A protein surface rich in charged and polar side chains is already well served by water, so a binder has to replace the interactions it displaces while finding something nonpolar to rest on. That is the problem at this largely helical site on a GCN5 family acetyltransferase, where lysine, arginine, glutamate and glutamine lie alongside isoleucine and leucine. The binder is an antibody Fv. Every structure and every effect on binding described here is computed, and none is measured.

Target sequence: MEITTNTVSAKGIKFSLVESDREIARAYLYLMHNDLHQEPFGLLEDVYVAEDNRGRGLGTQLVKQVIQEAREQGCYKLIATSRKSRSKVHQLYTRLGFQEHGLEFRIDF

Starting binder: VH: EVQLVESGGGLVQPGGSLRLSCAASGFSILFYEMHWVRQAPGKGLEWVASIDKLFDSTSYADSVKGRFTISADTSKNTAYLQMNSLRAEDTAVYYCARLQIKVIGDGRVKYFAYWGQGTLVTVSS VL: DIQMTQSPSSLSASVGDRVTITCRASQSISNYLAWYQQKPGSAPSLLIYSASRLASGVPSRFSGSRSGTDFTLTISSLQPEDFATYYCQQTFNSSPFTFGQGTKVEIK

Computed backbone of the complex, before any changes:
Amino acid sequence: MEITTNTVSAKGIKFSLVESDREIARAYLYLMHNDLHQEPFGLLEDVYVAEDNRGRGLGTQLVKQVIQEAREQGCYKLIATSRKSRSKVHQLYTRLGFQEHGLEFRIDF
Amino acid sequence: EVQLVESGGGLVQPGGSLRLSCAASGFSILFYEMHWVRQAPGKGLEWVASIDKLFDSTSYADSVKGRFTISADTSKNTAYLQMNSLRAEDTAVYYCARLQIKVIGDGRVKYFAYWGQGTLVTVSS
Amino acid sequence: DIQMTQSPSSLSASVGDRVTITCRASQSISNYLAWYQQKPGSAPSLLIYSASRLASGVPSRFSGSRSGTDFTLTISSLQPEDFATYYCQQTFNSSPFTFGQGTKVEIK
């Protein structure tokens, strides 16, 4: 008995804030399709705000846009991950309606 | 499982005030624009107001600007329409509706897939 | 504001008839048009979005089409439960959204 493989699709959407030709903040939304659901699910990744632009609400603005895009794309869920040490990010996600759901497990190669 | 239930309608004199509520269940109003649409007796549908609570953005029809205020309380999952300086032409059944937005190609198609049952507001001497 | 002119304002038809309702926009609105059905004493319910896409659970006898700024709702074989008032709505500009005046479909 052999394991068979079939490719499934995904696409990424990058959200950027640019000021004076510099990217001062960004986030990524990945839309994942599998054959178990008609709808995609979303993965929010790599939210970043440049150090000298923090405190302006840019991260909140980006995450709100990602949530809106995931909903408009028809995602049945949106997953976000954050390091255990990033308590301010955890508070932001909770304020914006994310719930703690599971654990992230990571292998570095 | 999505349900919208309006309340707060009634009889009020011209110049009076009323506050309508739209209690939502089966989804969070944080993530969907909530809209009020009204229908005068025997007449068609007229859009009144909207709120996007995620972005704290509101919009109003010209006929109600300055008199009506839409708001939302996410902890109660309820949208509100505060109606002041009411006029006879405000007499209508008021529906709340949830806006659906769907990406189709390069476009973003909007429609009202879910409506409440409506609440009657009568403005009469 | 985008004006939606709907015709006819009413029509009488028999079960099994083909019924056509039209809606004209005062400017180009692409495919950003929805159709709603409303029965007496009830809220509107979505039939069609994006001019021609059937909402979930809507019978296949309903169809929508576009030609320029003219939009058509067709019921291929009218059923007893289809006697209602029908509204189009432009969804191109959301402030304000605007509706047609409605078309009442009556028995005979």

Binder residues take the prefix H: for the heavy chain or L: for the light chain, and target residues take none. Numbering runs sequentially along each chain rather than following an antibody scheme. Each mutant is made from, and compared with, the baseline, meaning the best design so far.

In the starting model, the heavy chain makes the contacts. In CDR-H1, H:Leu30 rests on Leu96, H:Phe31 on Ile67, Leu96 and Gly97, and H:Tyr32 on Arg71. In CDR-H2, H:Leu54 and H:Phe55 cover the helix from Lys64 to Gln68. In CDR-H3, H:Ile101, H:Val103 and H:Arg108 gather around Glu72.

True or false: with tyrosine in place of H:Asp52, in CDR-H2, the binder is predicted to bind less well than the baseline.

Result: False; it is predicted to bind better. The short aspartate only grazes Gln68, whereas tyrosine lies against that residue and hydrogen-bonds to it. A glutamine offers both a polar amide and a surface to cover, and tyrosine probably succeeds by being large enough to use both. H:Tyr52 joins the baseline.

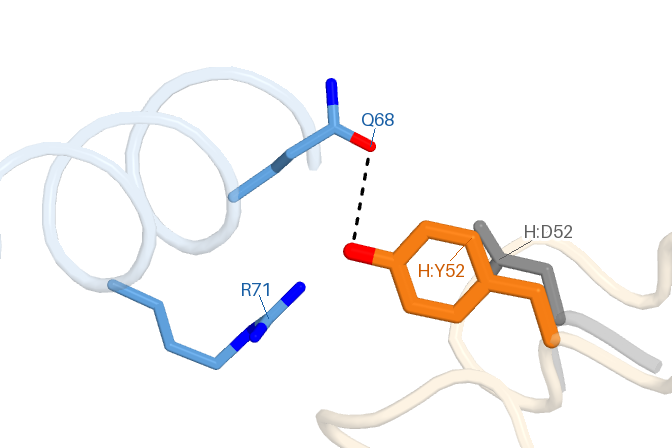
Tyrosine in place of H:Asp52 near Gln68 and Arg71, with the old side chain in gray, the new one in orange and target residues in blue. Each close-up shows one of several predicted models, with close polar atoms joined by dashes; the text follows the consensus of the predictions, so the two can differ.

Does the mutant with leucine in place of H:Ile101, in CDR-H3, represent an improvement in binding?

Result: No, it is a predicted regression. Both side chains sit against Glu72, so the contacts do not explain the loss. Isoleucine branches at the beta carbon, next to the backbone, and leucine one carbon farther out, which may matter to the shape of the loop. Isoleucine stays.

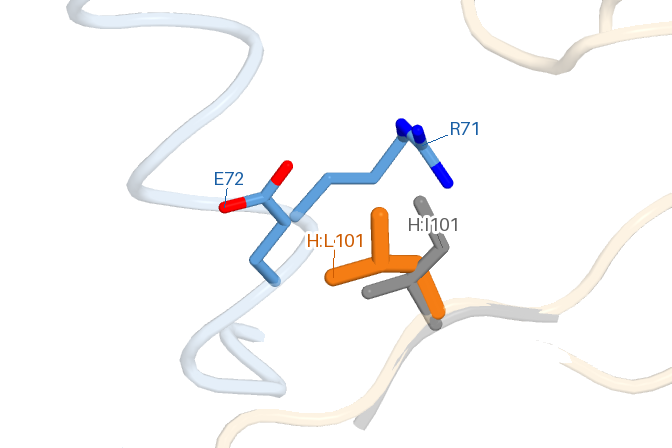
Leucine in place of H:Ile101, shown with Arg71 and Glu72.

For binding, is alanine in place of H:Val103, in CDR-H3, an upgrade or a downgrade?

Result: Neither; the prediction is a sideways move. Valine touches Glu72 and Gln73, and its backbone hydrogen-bonds to the backbone of Glu72. Alanine keeps that bond and the contact with Gln73 but no longer nestles against Glu72, which suggests that this bit of packing contributes little. The baseline keeps valine.

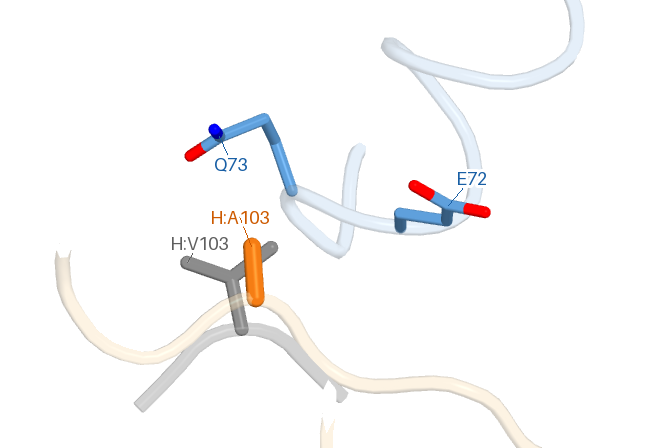
Alanine in place of H:Val103, shown with Glu72 and Gln73.

So if I introduce valine in place of H:Tyr52, does binding go down?

Result: Yes, predicted binding drops. The hydrogen bond and the packing with Gln68 both disappear, and valine finds no lasting contact of its own. Like the original aspartate, it seems too short to engage the helix. Tyrosine stays.

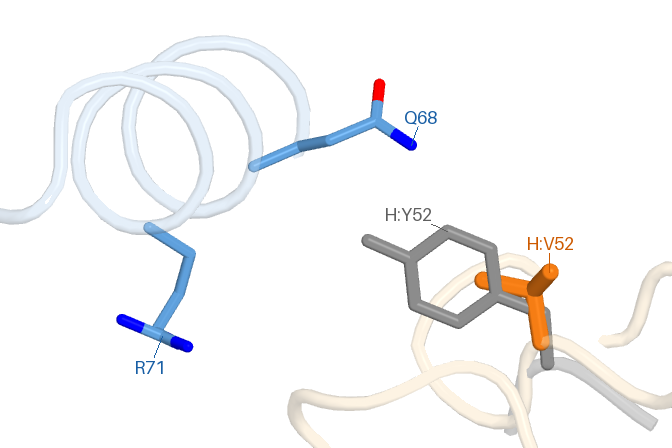
Valine in place of H:Tyr52, shown with Gln68 and Arg71.

How does a mutant with arginine in place of H:Leu30, threonine in place of H:Tyr52 and isoleucine in place of H:Leu99 look for binding?

Result: Poor; modelled binding deteriorates. In this baseline H:Leu30 only brushes Leu96 and Gly97. Arginine settles against Leu96 and hydrogen-bonds to the backbone of Arg95, and H:Phe31 gains packing on Leu96 too. Threonine, however, loses hold of Gln68, while neither residue at H:99, in CDR-H3, makes steady contact with the target. The valine mutant makes the loss of tyrosine a likely cause, though these edits cannot be separated. None is kept.

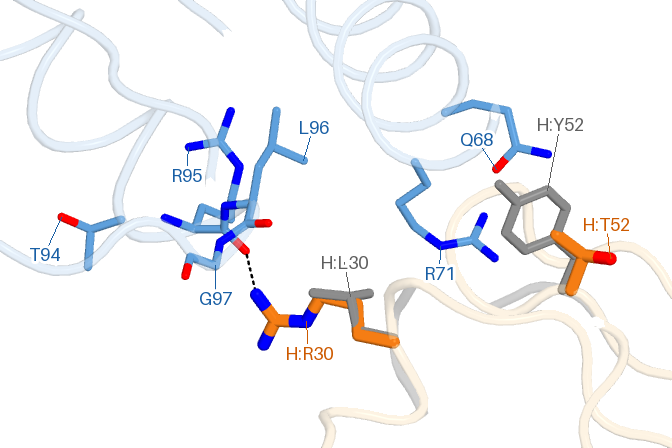
Arginine in place of H:Leu30 and threonine in place of H:Tyr52, shown with Gln68, Arg71 and the stretch from Thr94 to Gly97.

True or false: with tryptophan in place of H:Tyr32, the binder is predicted to bind less well than the baseline.

Result: False; it is predicted to bind about as well. Either ring lies against Arg71, a natural pairing because aromatic faces interact favorably with arginine's flat, positive end. H:Tyr52 also picks up a hydrogen bond to Arg71, without any clear benefit. The baseline is unchanged.

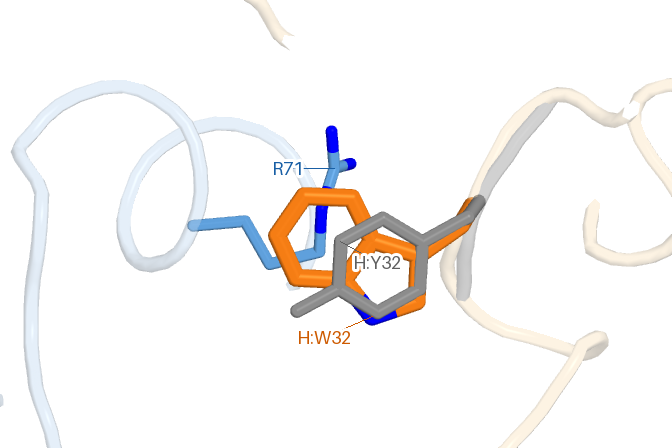
Tryptophan in place of H:Tyr32, shown with Arg71.

Does the mutant with glutamine in place of H:Leu99, asparagine in place of H:Lys102 and histidine in place of H:Val103 represent an improvement in binding?

Result: No, the model predicts a regression. Among these CDR-H3 positions, H:99 still has no stable contact, and asparagine gives up the lysine's faint touch on Glu72. Histidine packs against Glu72 and hydrogen-bonds to it, but valine's backbone-to-backbone bond and its contact with Gln73 are gone. Elsewhere, H:Leu30 comes to rest on Leu96. Removing a positive charge near a glutamate may hurt, as may reshaping the loop, but no edit can be singled out. All are set aside.

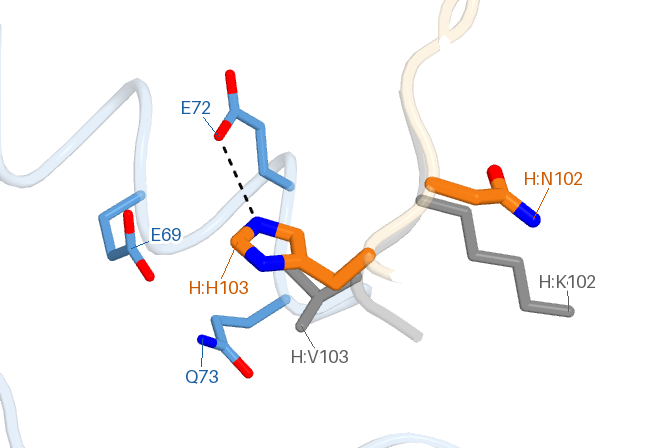
Histidine in place of H:Val103 and asparagine in place of H:Lys102, shown with Glu69, Glu72 and Gln73.

For binding, is a mutant with methionine in place of H:Tyr32, leucine in place of H:Phe55 and tyrosine in place of H:Leu99 an upgrade or a downgrade?

Result: A large predicted downgrade. The model cannot place this binder reliably, so there are no new contacts to read. The edits remove the ring on Arg71 and the ring spanning Lys64, Gln65 and Gln68, and add bulk at a position that had no steady target contact. Any of these could contribute, and the baseline stands.

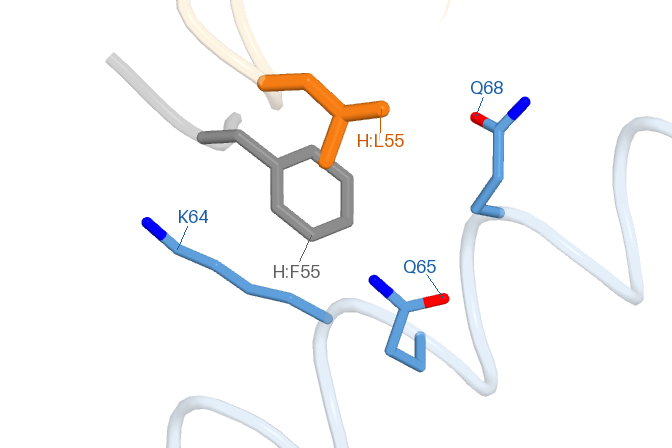
Leucine in place of H:Phe55, shown with Lys64, Gln65 and Gln68.

So if I introduce glutamine in place of H:Arg108, does binding go down?

Result: Yes, predicted binding falls sharply. Arginine forms salt bridges with Glu69 and Glu72, which sit about a helical turn apart. Glutamine is shorter and uncharged, and with it no trustworthy binding arrangement emerges. Since this is the only edit, the charge pairing looks like an anchor for the interface. Arginine stays.

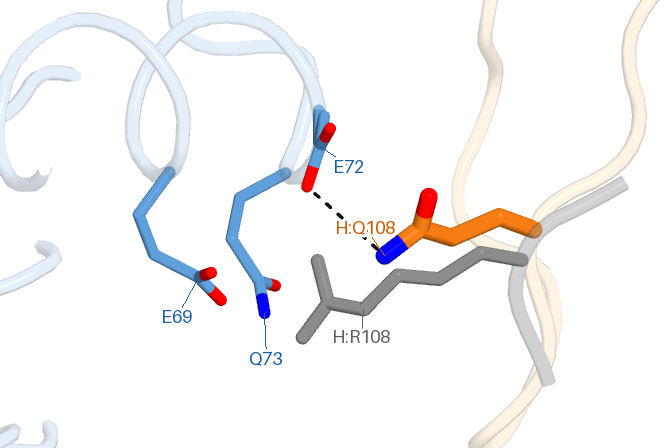
Glutamine in place of H:Arg108, shown with Glu69, Glu72 and Gln73.

How does isoleucine in place of H:Val103 look for binding?

Result: Unremarkable, with predicted binding about the same. Isoleucine leans on Glu72 and Gln73 as valine does, although the backbone hydrogen bond to Glu72 is no longer seen. Together with the alanine mutant, this suggests a tolerant position, where neither that bond nor an exact size is essential. Valine remains.

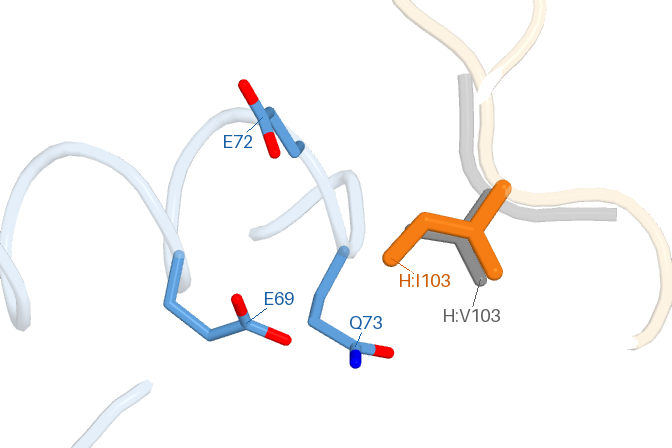
Isoleucine in place of H:Val103, shown with Glu69, Glu72 and Gln73.

True or false: with proline in place of H:Val109, in CDR-H3, the binder is predicted to bind less well than the baseline.

Result: False; its predicted binding is better. Neither residue makes steady contact with the target, so contacts offer no explanation. Proline restricts backbone rotation, and it may hold the loop in a useful shape right beside H:Arg108. H:Pro109 joins the baseline.

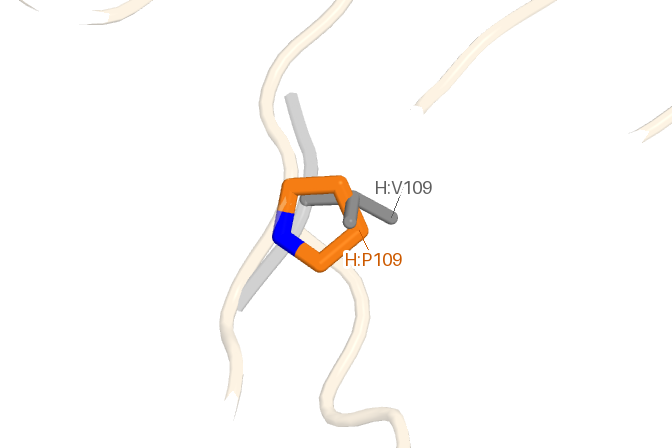
Proline in place of H:Val109, with no target residue near enough to be drawn.

With that proline present, does tryptophan in place of H:Tyr32 represent an improvement in binding?

Result: No; computed binding is neither clearly better nor worse. Tryptophan again takes over the tyrosine's contact with Arg71, and the larger ring apparently adds little by itself. The baseline keeps tyrosine.

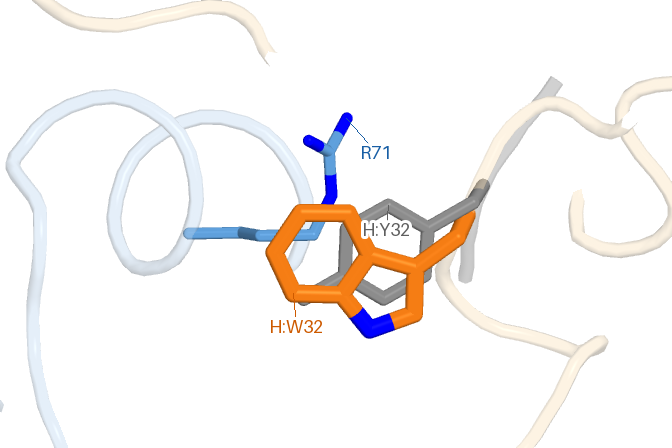
Tryptophan in place of H:Tyr32 in the proline-containing design, shown with Arg71.

For binding, is leucine in place of H:Phe55, as a single edit, an upgrade or a downgrade?

Result: A predicted downgrade. Phenylalanine spreads across Lys64, Gln65 and Gln68, but leucine reaches only Lys64. Both are hydrophobic, so the breadth of the flat ring is probably what counts. This edit may have contributed to the larger loss in the earlier combination that contained it. Phenylalanine stays.

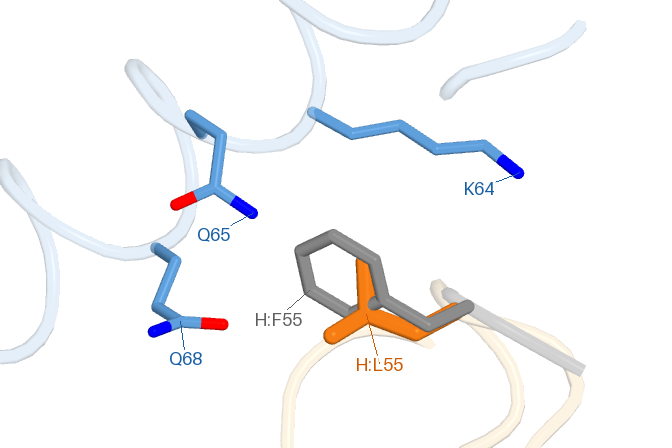
Leucine in place of H:Phe55 as a single edit, shown with Lys64, Gln65 and Gln68.

So if I introduce tryptophan in place of H:Tyr32, threonine in place of H:Ile101 and aspartate in place of H:Ala113, does binding go down?

Result: No, predicted binding goes up. Tryptophan keeps the contact with Arg71 and threonine the one with Glu72, while H:113, in CDR-H3, has no stable target contact before or after. The unedited H:Gln100 gains a hydrogen bond to Arg71. Threonine retains the beta branch that leucine lacked, and its polarity may suit a glutamate neighbor. Because tryptophan alone makes no clear difference, the gain probably involves one or both of the other edits, but neither is tested alone. All three enter the baseline.

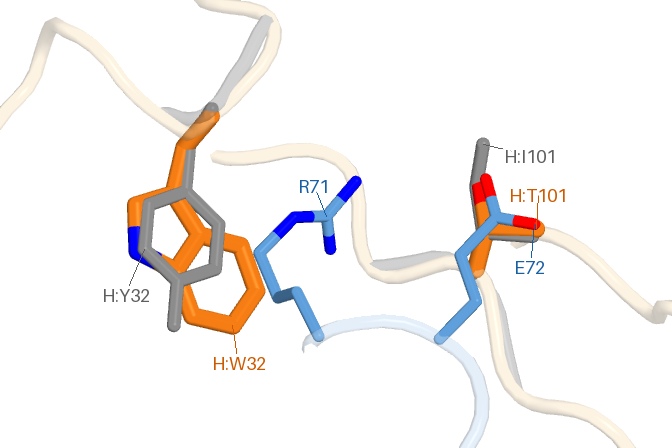
Threonine in place of H:Ile101 and tryptophan in place of H:Tyr32, shown with Arg71 and Glu72.

How does tyrosine in place of H:Phe31 look for binding?

Result: Unremarkable; modelled binding holds steady. Both residues sit on Ile67 and hydrogen-bond to Arg71 through their own backbone. Tyrosine adds a hydrogen bond to the backbone of Leu96, but the packing on Gly97 is lost, as is the bond from H:Gln100 to Arg71. The gain and losses may roughly cancel. Phenylalanine is retained.

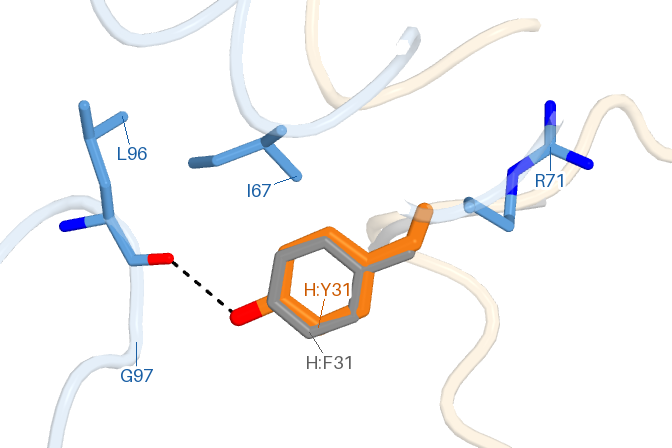
Tyrosine in place of H:Phe31, shown with Ile67, Arg71, Leu96 and Gly97.

The best design overall therefore carries H:Trp32, H:Tyr52, H:Thr101, H:Pro109 and H:Asp113. It is predicted to bind far better than the starting design, and its interface is modelled with confidence.

Final binder: VH: EVQLVESGGGLVQPGGSLRLSCAASGFSILFWEMHWVRQAPGKGLEWVASIYKLFDSTSYADSVKGRFTISADTSKNTAYLQMNSLRAEDTAVYYCARLQTKVIGDGRPKYFDYWGQGTLVTVSS VL: DIQMTQSPSSLSASVGDRVTITCRASQSISNYLAWYQQKPGSAPSLLIYSASRLASGVPSRFSGSRSGTDFTLTISSLQPEDFATYYCQQTFNSSPFTFGQGTKVEIK

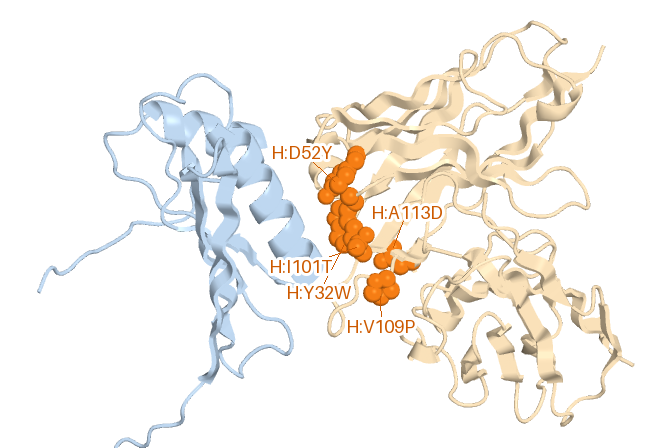
The final complex, with the target in pale blue, the binder in pale orange and the side chains that differ from the start as orange spheres.

For this target, the predictions favor a positive charge at the acidic part of the helix and aromatic rings along the rest. H:Arg108 pairs with Glu69 and Glu72. H:Tyr52 supplies reach and a hydrogen bond at Gln68, and H:Phe55 a broad face over Lys64, Gln65 and Gln68. Tyrosine or tryptophan serves at H:32 against Arg71, and phenylalanine or tyrosine at H:31 against Ile67. H:Leu54, which is never varied, also rests on Lys64 and Ile67.

In CDR-H3, the predictions favor proline at H:109 and, more tentatively, a beta-branched residue at H:101, while H:103 accepts alanine, valine or isoleucine. They argue against neutralizing H:Arg108, shortening H:Tyr52, or putting leucine at H:55 or H:101. They also caution against keeping an edit merely because it adds a hydrogen bond, since several mutants gain one with no improvement in predicted binding.